# Side-chain substitutions in a minibinder against KdsC

The starting design was a 64-residue minibinder with two helices laid against bacterial KdsC, the 3-deoxy-D-manno-octulosonate 8-phosphate phosphatase.

Target sequence: MKISKELQKRARKIKVILMDVDGVLTRGDIVYDSNGLEIKHFNAHDGLGIRLARLSGLQTGIISLRESGTIRTRAAELQINHLLLGKDKKLPAFDKLRNSLNLAAEEFCFIGDDYPDIPVMREVGLAVAVQNASQLTKKNAHYITHKSGGDGAVREVVEIILQVQNLLQQAIEKL

Starting binder: SRRRRRIPQKDYKALVKQLFRLEAMANRYRRRGSPGGEEAARRIDRMASRLEKLLDEAWPLIMA

A model of the two together, with the target as the first chain:
Amino acid sequence: MKISKELQKRARKIKVILMDVDGVLTRGDIVYDSNGLEIKHFNAHDGLGIRLARLSGLQTGIISLRESGTIRTRAAELQINHLLLGKDKKLPAFDKLRNSLNLAAEEFCFIGDDYPDIPVMREVGLAVAVQNASQLTKKNAHYITHKSGGDGAVREVVEIILQVQNLLQQAIEKL
Amino acid sequence: SRRRRRIPQKDYKALVKQLFRLEAMANRYRRRGSPGGEEAARRIDRMASRLEKLLDEAWPLIMA
């Protein structure tokens, strides 16, 4: 994979990978069962990608405008470090998390797909839009994935960061 | 020592199952379409909100 010099500079600094759920970890479908409970379709490739990030010492996090038991269940399976659900706006949640970790904004990656993600994407060191993101969201990204949300986009981003940091092979060996 | 204990992932998931139960129950009351059903659903929503806060507080202990 060819990684631009600019992407390399940004990816080298990343310590925390933050992501949206709907449209990023999922394809963005809204599905309910007969009890009105939400069903989400997650991708196993993203699950392995997140595990590789953790094995490499990177932290992972979710910032979602939605409260969801389904998201809580998946986050627990993936051992997501930072789970921020039901937020009115993502930027204040990001600021609070960043301050609590005593990290610079340039040490964060954020993977988004739509307009509510843009304020955080403008602040982070590596803003990523998934392939199926809105056009305006893509215009605010440093990198646009080849894969769509729910189809391995998160794994693609993790692998790029780990490759740039020379951690990918070591993470694979720890599986 | 006074360090916090880790919470097993299975116990967290068990609490999330209770959240699903409360949500389903509130939805059943809403479907009645009566003022009494709406009031019952609001009470259950408040219970669910308290559980959500507990789950948020527990999260660092899951990931510790």

The binder's first helix ran from Q9, on target A76, past Y12 and V16, near target R72, to F20, A24 and N27 at the target loop bearing N35 and L37. From the second helix, L55 and D56 met target R72, E52 lay against target E67, and W59 covered target A75, A76, I80 and L83.

All structures and effects on binding here were computed by structure prediction, and none was measured. Each round altered the incumbent, the best design up to that point.

## Round 1: Q to I at position 9

Predicted affinity came out ahead of the starting design, and I9 was carried forward. Glutamine had rested on target A76 and hydrogen-bonded to its backbone; isoleucine kept only the packing. A nonpolar side chain probably suited the alanine's methyl group well enough to outweigh the lost bond.

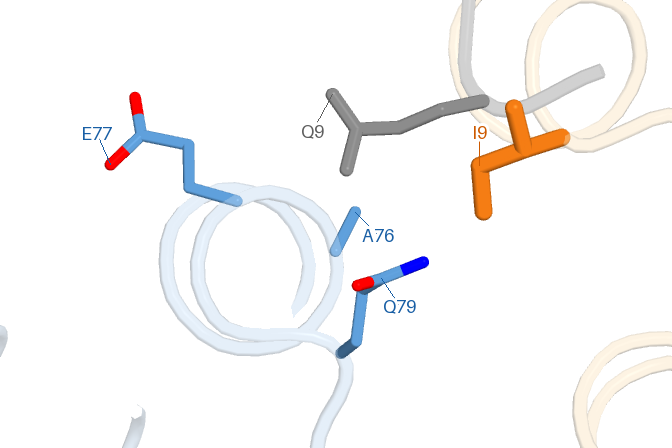
Q to I at position 9 beside target A76, E77 and Q79, with the old side chain gray, the new one orange and target residues blue. Each close-up shows one of several predicted models, with close polar atoms joined by dashes; some don't hold up in repeat predictions, and the text doesn't count them.

## Round 2: L to I at position 55

The model suggested far poorer binding, and the incumbent stayed. Leucine had lain against target R72, whereas the isoleucine variant could not be placed reliably. Branching next to the backbone changes a side chain's shape and is less favorable in a helix, either of which may have mattered.

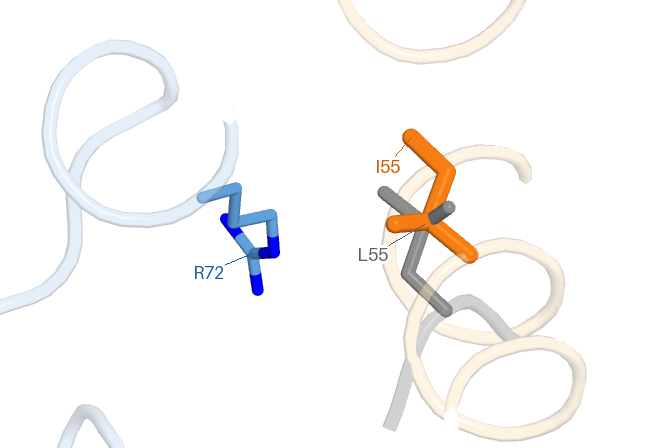
L to I at position 55, with target R72.

## Round 3: N to Q at position 27 and D to G at position 56

With these substitutions, predicted affinity fell sharply, and both were dropped. N27 had hydrogen-bonded to the backbone of target N35 and G36, and D56 had formed a salt bridge with target R72, though close to the like-charged E67. No dependable complex emerged. Glycine removes that bridge and loosens helices, while glutamine moves the amide outward, but their effects could not be separated.

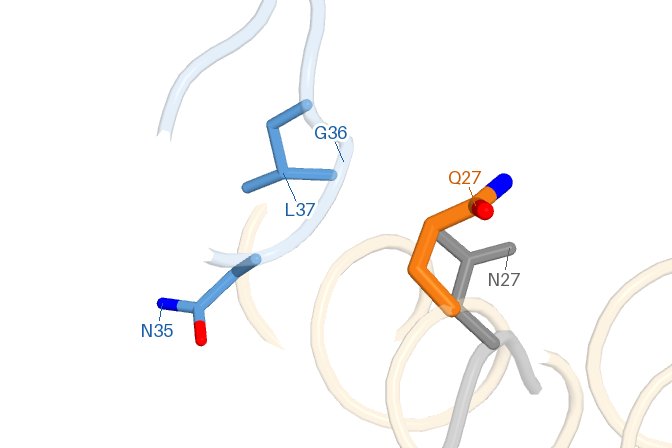
N to Q at position 27, with target N35, G36 and L37.

## Round 4: L to K at position 55

The variant was predicted to be a badly compromised binder and was discarded. Leucine's packing on target R72 gave way to an uncertain binding mode. Lysine would bring positive charge beside the arginine, but since neutral isoleucine had also fared badly, leucine's particular shape seems the common explanation.

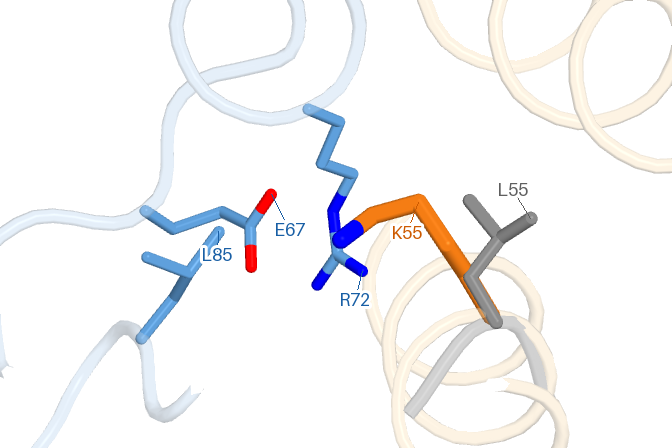
L to K at position 55, with the variant laid onto the earlier pose near target E67, R72 and L85.

## Round 5: N to T at position 27

Computed target engagement was reduced, so N27 remained. Threonine packed on target N35 and kept the hydrogen bond to its backbone, but lost the one to G36. Binder R31 gained a bond to the backbone of target S34, apparently without compensating. Asparagine's amide probably matched this loop better than a short hydroxyl.

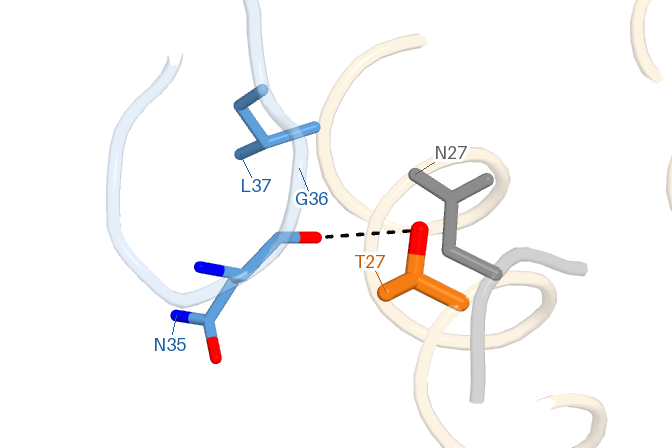
N to T at position 27, with target N35, G36 and L37.

## Round 6: M to P at position 63

The modelled interface was about as good as the incumbent's, and the substitution was not adopted. Methionine had lain across target Q79, I80 and N81; the proline variant instead made a backbone hydrogen bond to Q79. This terminal loop seemed able to engage the target either way.

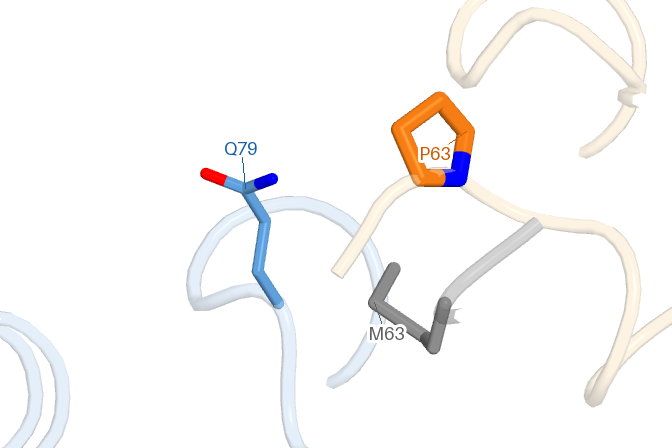
M to P at position 63 near target Q79, with the old binder laid onto the new pose.

## Round 7: E to D at position 52

Predicted affinity came out far behind, leaving the incumbent in place. Glutamate had packed against target E67 despite their shared charge, and with aspartate the binder had no convincing placement. Shortening the side chain retains the charge while sacrificing reach and helix propensity, which may explain the loss.

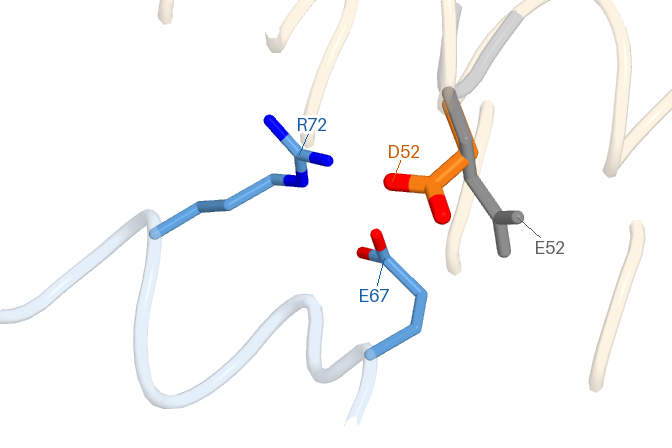
E to D at position 52, with the variant laid onto the earlier pose near target E67 and R72.

## Round 8: W to Y at position 59

The calculation pointed to better binding, and Y59 joined I9 in the incumbent. Tryptophan had covered target A75, A76, I80, H82 and L83, hydrogen-bonding to the backbone of I80 and N81. Tyrosine kept that packing except at H82 and bonded to the backbone of A75 and I80. Its smaller ring and a hydroxyl that can both donate and accept likely suited this nonpolar patch edged by exposed backbone.

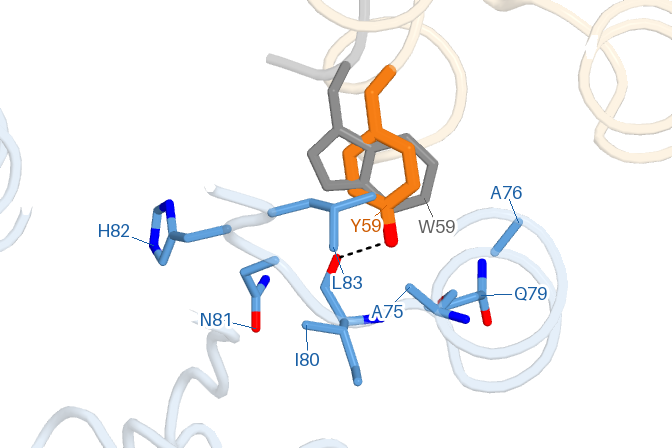
W to Y at position 59, with target A75, A76, I80, L83 and their neighbors.

## Round 9: R to K at position 6 and I to Q at position 9

Modelled affinity dropped steeply, and neither substitution was kept. Neither residue at position 6 touched the target consistently. Q9 regained its bond to the backbone of target A76 in place of isoleucine's packing, while binder Y12 lost its hydrogen bond to target R72. The direction agreed with round 1, although the lysine may have contributed.

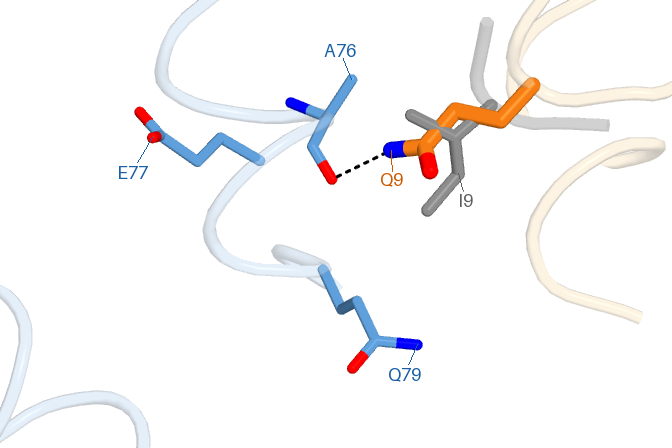
I to Q at position 9, with target A76, E77 and Q79.

## Round 10: A to L at position 58

The variant behaved much like the incumbent in the prediction and was not retained. Neither alanine nor leucine made lasting contact with the target, so the extra bulk presumably had nothing to engage. Binder F20 lost its contact with target L37 at no evident cost.

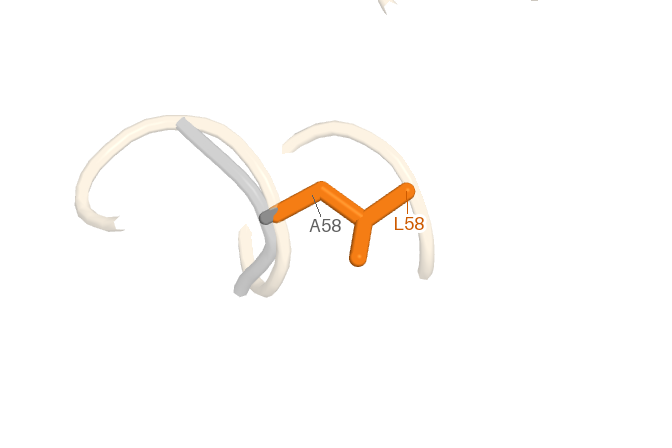
A to L at position 58, with no target residue close enough to draw.

## Round 11: Y to R at position 59

Predicted engagement was greatly reduced, and tyrosine stayed. Its ring had covered target A75, A76, I80 and L83 and its hydroxyl had reached the backbone, but the arginine variant found no well-defined position. A flexible, charged side chain was probably a poor replacement on so nonpolar a surface.

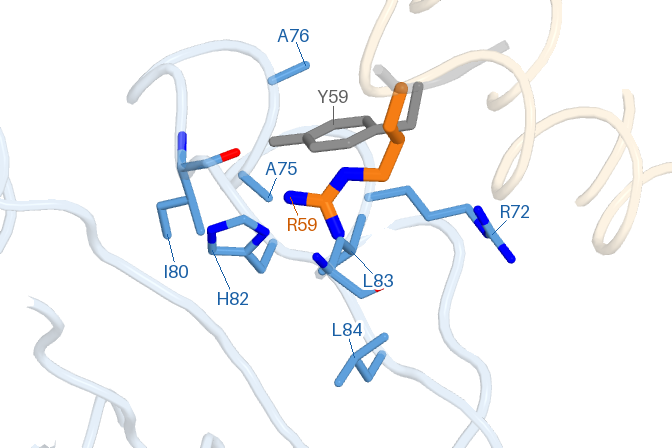
Y to R at position 59, with the variant laid onto the earlier pose near target R72, A75, A76, I80 and L83.

## Round 12: F to L at position 20 and A to P at position 64

The computed interface was better, and both substitutions entered the incumbent. Leucine packed on target L37 and G69, as phenylalanine had, and proline grazed target Q79, where alanine had made no regular contact. Binder E23 now met target S68 and bonded to the backbone of G69, though near the like-charged E67, while binder N27 lost its bond to target N35. A smaller residue at 20 may have let the helix settle differently, but neither change was tested alone.

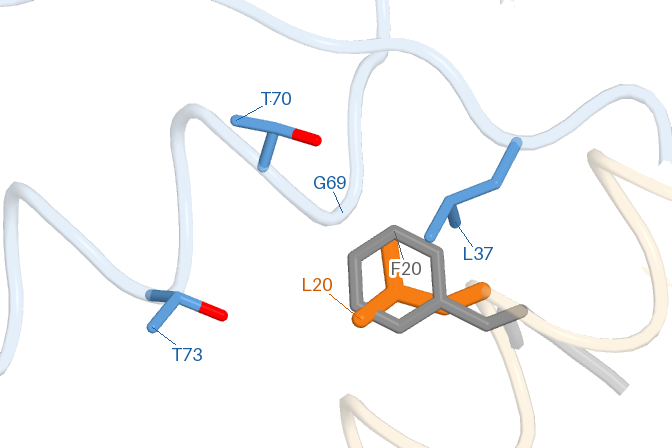
F to L at position 20, with target L37, G69, T70 and T73.

## Round 13: K to I at position 13

Predicted affinity came out behind, so K13 was retained. Lysine had formed a salt bridge with target E77, whereas isoleucine only brushed T73 and E77. Binder A24 and N27 gained contacts with target N35, but L20 left target L37 and E23 left target S68. Losing the charge pair is the simplest explanation.

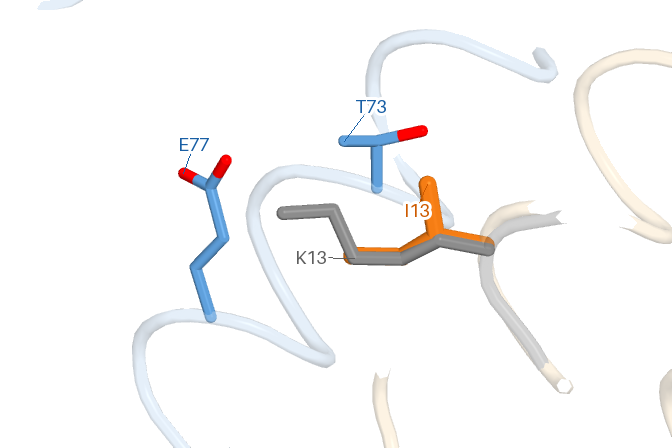
K to I at position 13, with target T73 and E77.

## Round 14: R to Y at position 28

The model suggested essentially unchanged binding, and the incumbent stood. Arginine had packed on target N35 and bonded to its backbone; tyrosine merely skimmed S34, N35 and G36. Binder R31, I62 and M63 also lost contacts, while K13 gained packing on target E77. The contacts do not explain why so little changed.

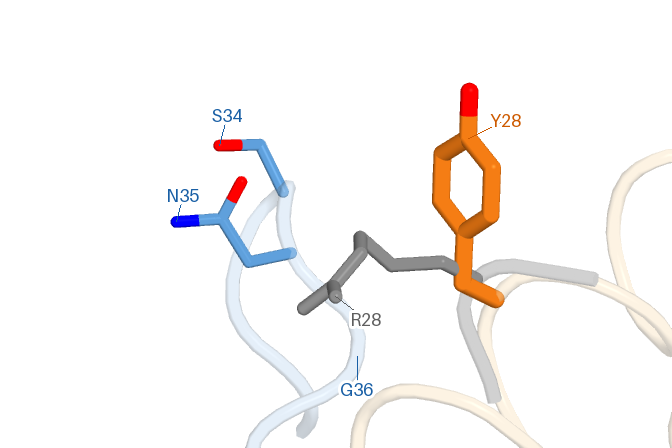
R to Y at position 28, with target S34, N35 and G36.

## Round 15: N to I at position 27

Modelled affinity slipped, and the substitution was dropped. Asparagine had touched target Y32 and G36 and hydrogen-bonded to the G36 backbone. Isoleucine kept only the packing on G36, and binder L20 and E23 lost contacts too. Like threonine, it branches near the backbone and lacked the bond to G36, suggesting that the amide mattered.

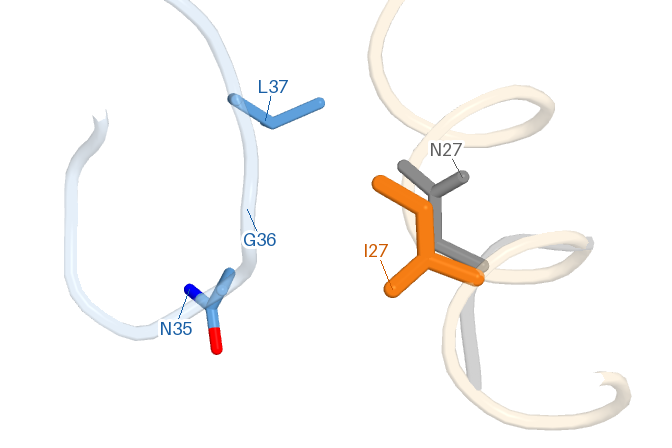
N to I at position 27 near target N35, G36 and L37, with the old binder laid onto the new pose.

## Round 16: A to S at position 24

The variant was predicted to be a weaker binder, so alanine remained. It had fitted against target G36 and L37, while serine touched only L37. Binder N27 regained its bond to target N35, but L20 and E23 lost packing. A hydroxyl without a partner probably suited this close contact less well than a methyl group.

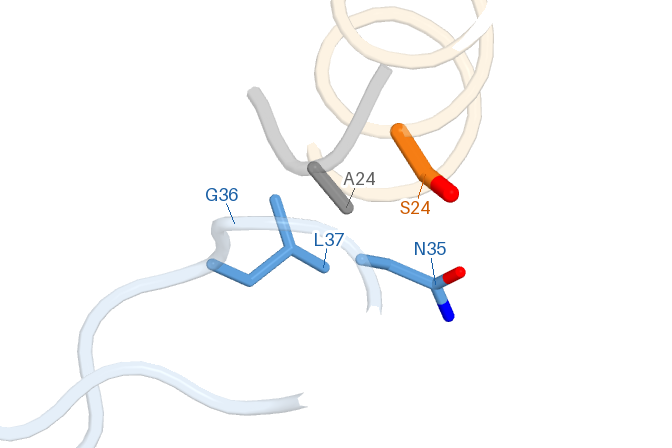
A to S at position 24, with target N35, G36 and L37.

## Round 17: Y to M at position 59

Computed engagement was much reduced, and Y59 stayed. Methionine reached the same target residues, A75, A76, I80 and L83, but made neither of tyrosine's bonds to the backbone. Binder L20 and E23 also lost packing. Taken with tryptophan and arginine, this suggested that the site favors a flat ring carrying a well-placed polar group.

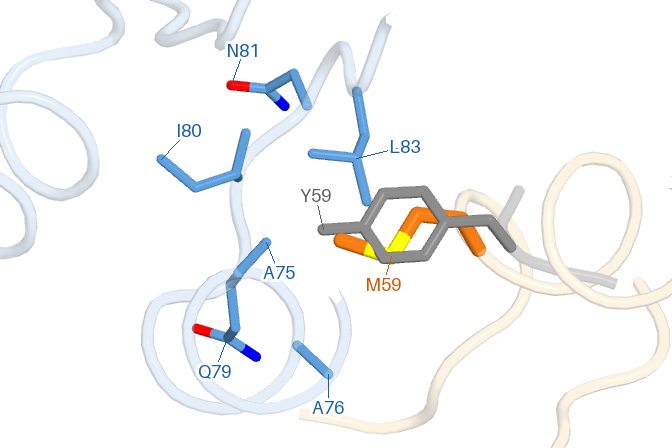
Y to M at position 59, with target A75, A76, I80, L83 and their neighbors.

## Round 18: I to N at position 9

The predicted interface was worse than the incumbent's, and isoleucine was kept. By now it only lightly touched target A76 and Q79. Asparagine hydrogen-bonded to the A76 backbone, but binder K13 lost its salt bridge with target E77. Both amides tried here made that backbone bond and trailed isoleucine, perhaps because satisfying it drew the helix into a less favorable position.

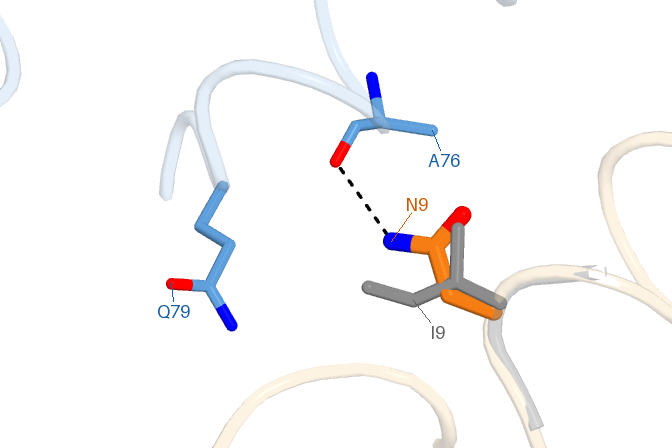
I to N at position 9, with target A76 and Q79.

## The resulting design

The best design was the incumbent from round 12, carrying I9, L20, Y59 and P64. Its interface was confidently modelled, and its predicted binding was far better than that of the starting design.

Final binder: SRRRRRIPIKDYKALVKQLLRLEAMANRYRRRGSPGGEEAARRIDRMASRLEKLLDEAYPLIMP

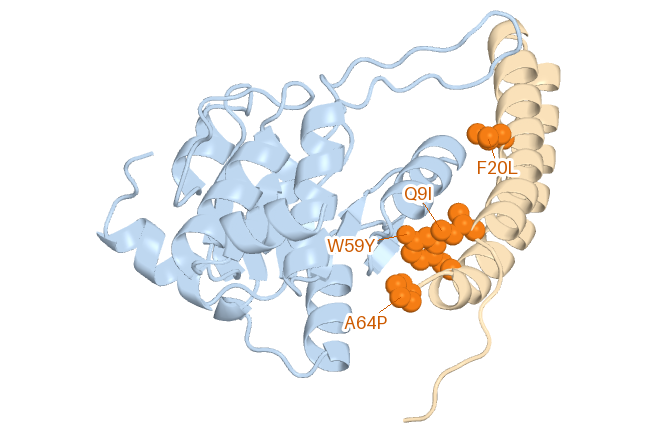
The whole final complex, with the target pale blue, the binder pale orange and side chains that differ from the start as orange spheres.

## What the predictions favor against KdsC

On the binder's second helix, the predictions favored tyrosine at 59, covering target A75, A76, I80 and L83 while bonding to the backbone. They also favored leucine at 55 against target R72 and glutamate over aspartate at 52. D56 paired with target R72, though its contribution was never isolated.

On the first helix, they favored nonpolar isoleucine at 9, positively charged lysine at 13 opposite target E77, and small nonpolar alanine at 24 and asparagine at 27 against the target loop around G36. L20 sat on target L37 and G69, but shared its credit with P64. Binder Y12 and V16 packed against target R72 throughout the start and finish comparison and went untested.

Binder positions 28, 58 and 63 tolerated the replacements tried. The predictions argued against amides at 9, serine at 24, side chains branched near the backbone at 13, 27 or 55, and positive charge at 55 or 59. At 59, even nonpolar packing on the same target residues fell far short without the ring and its hydrogen bonds.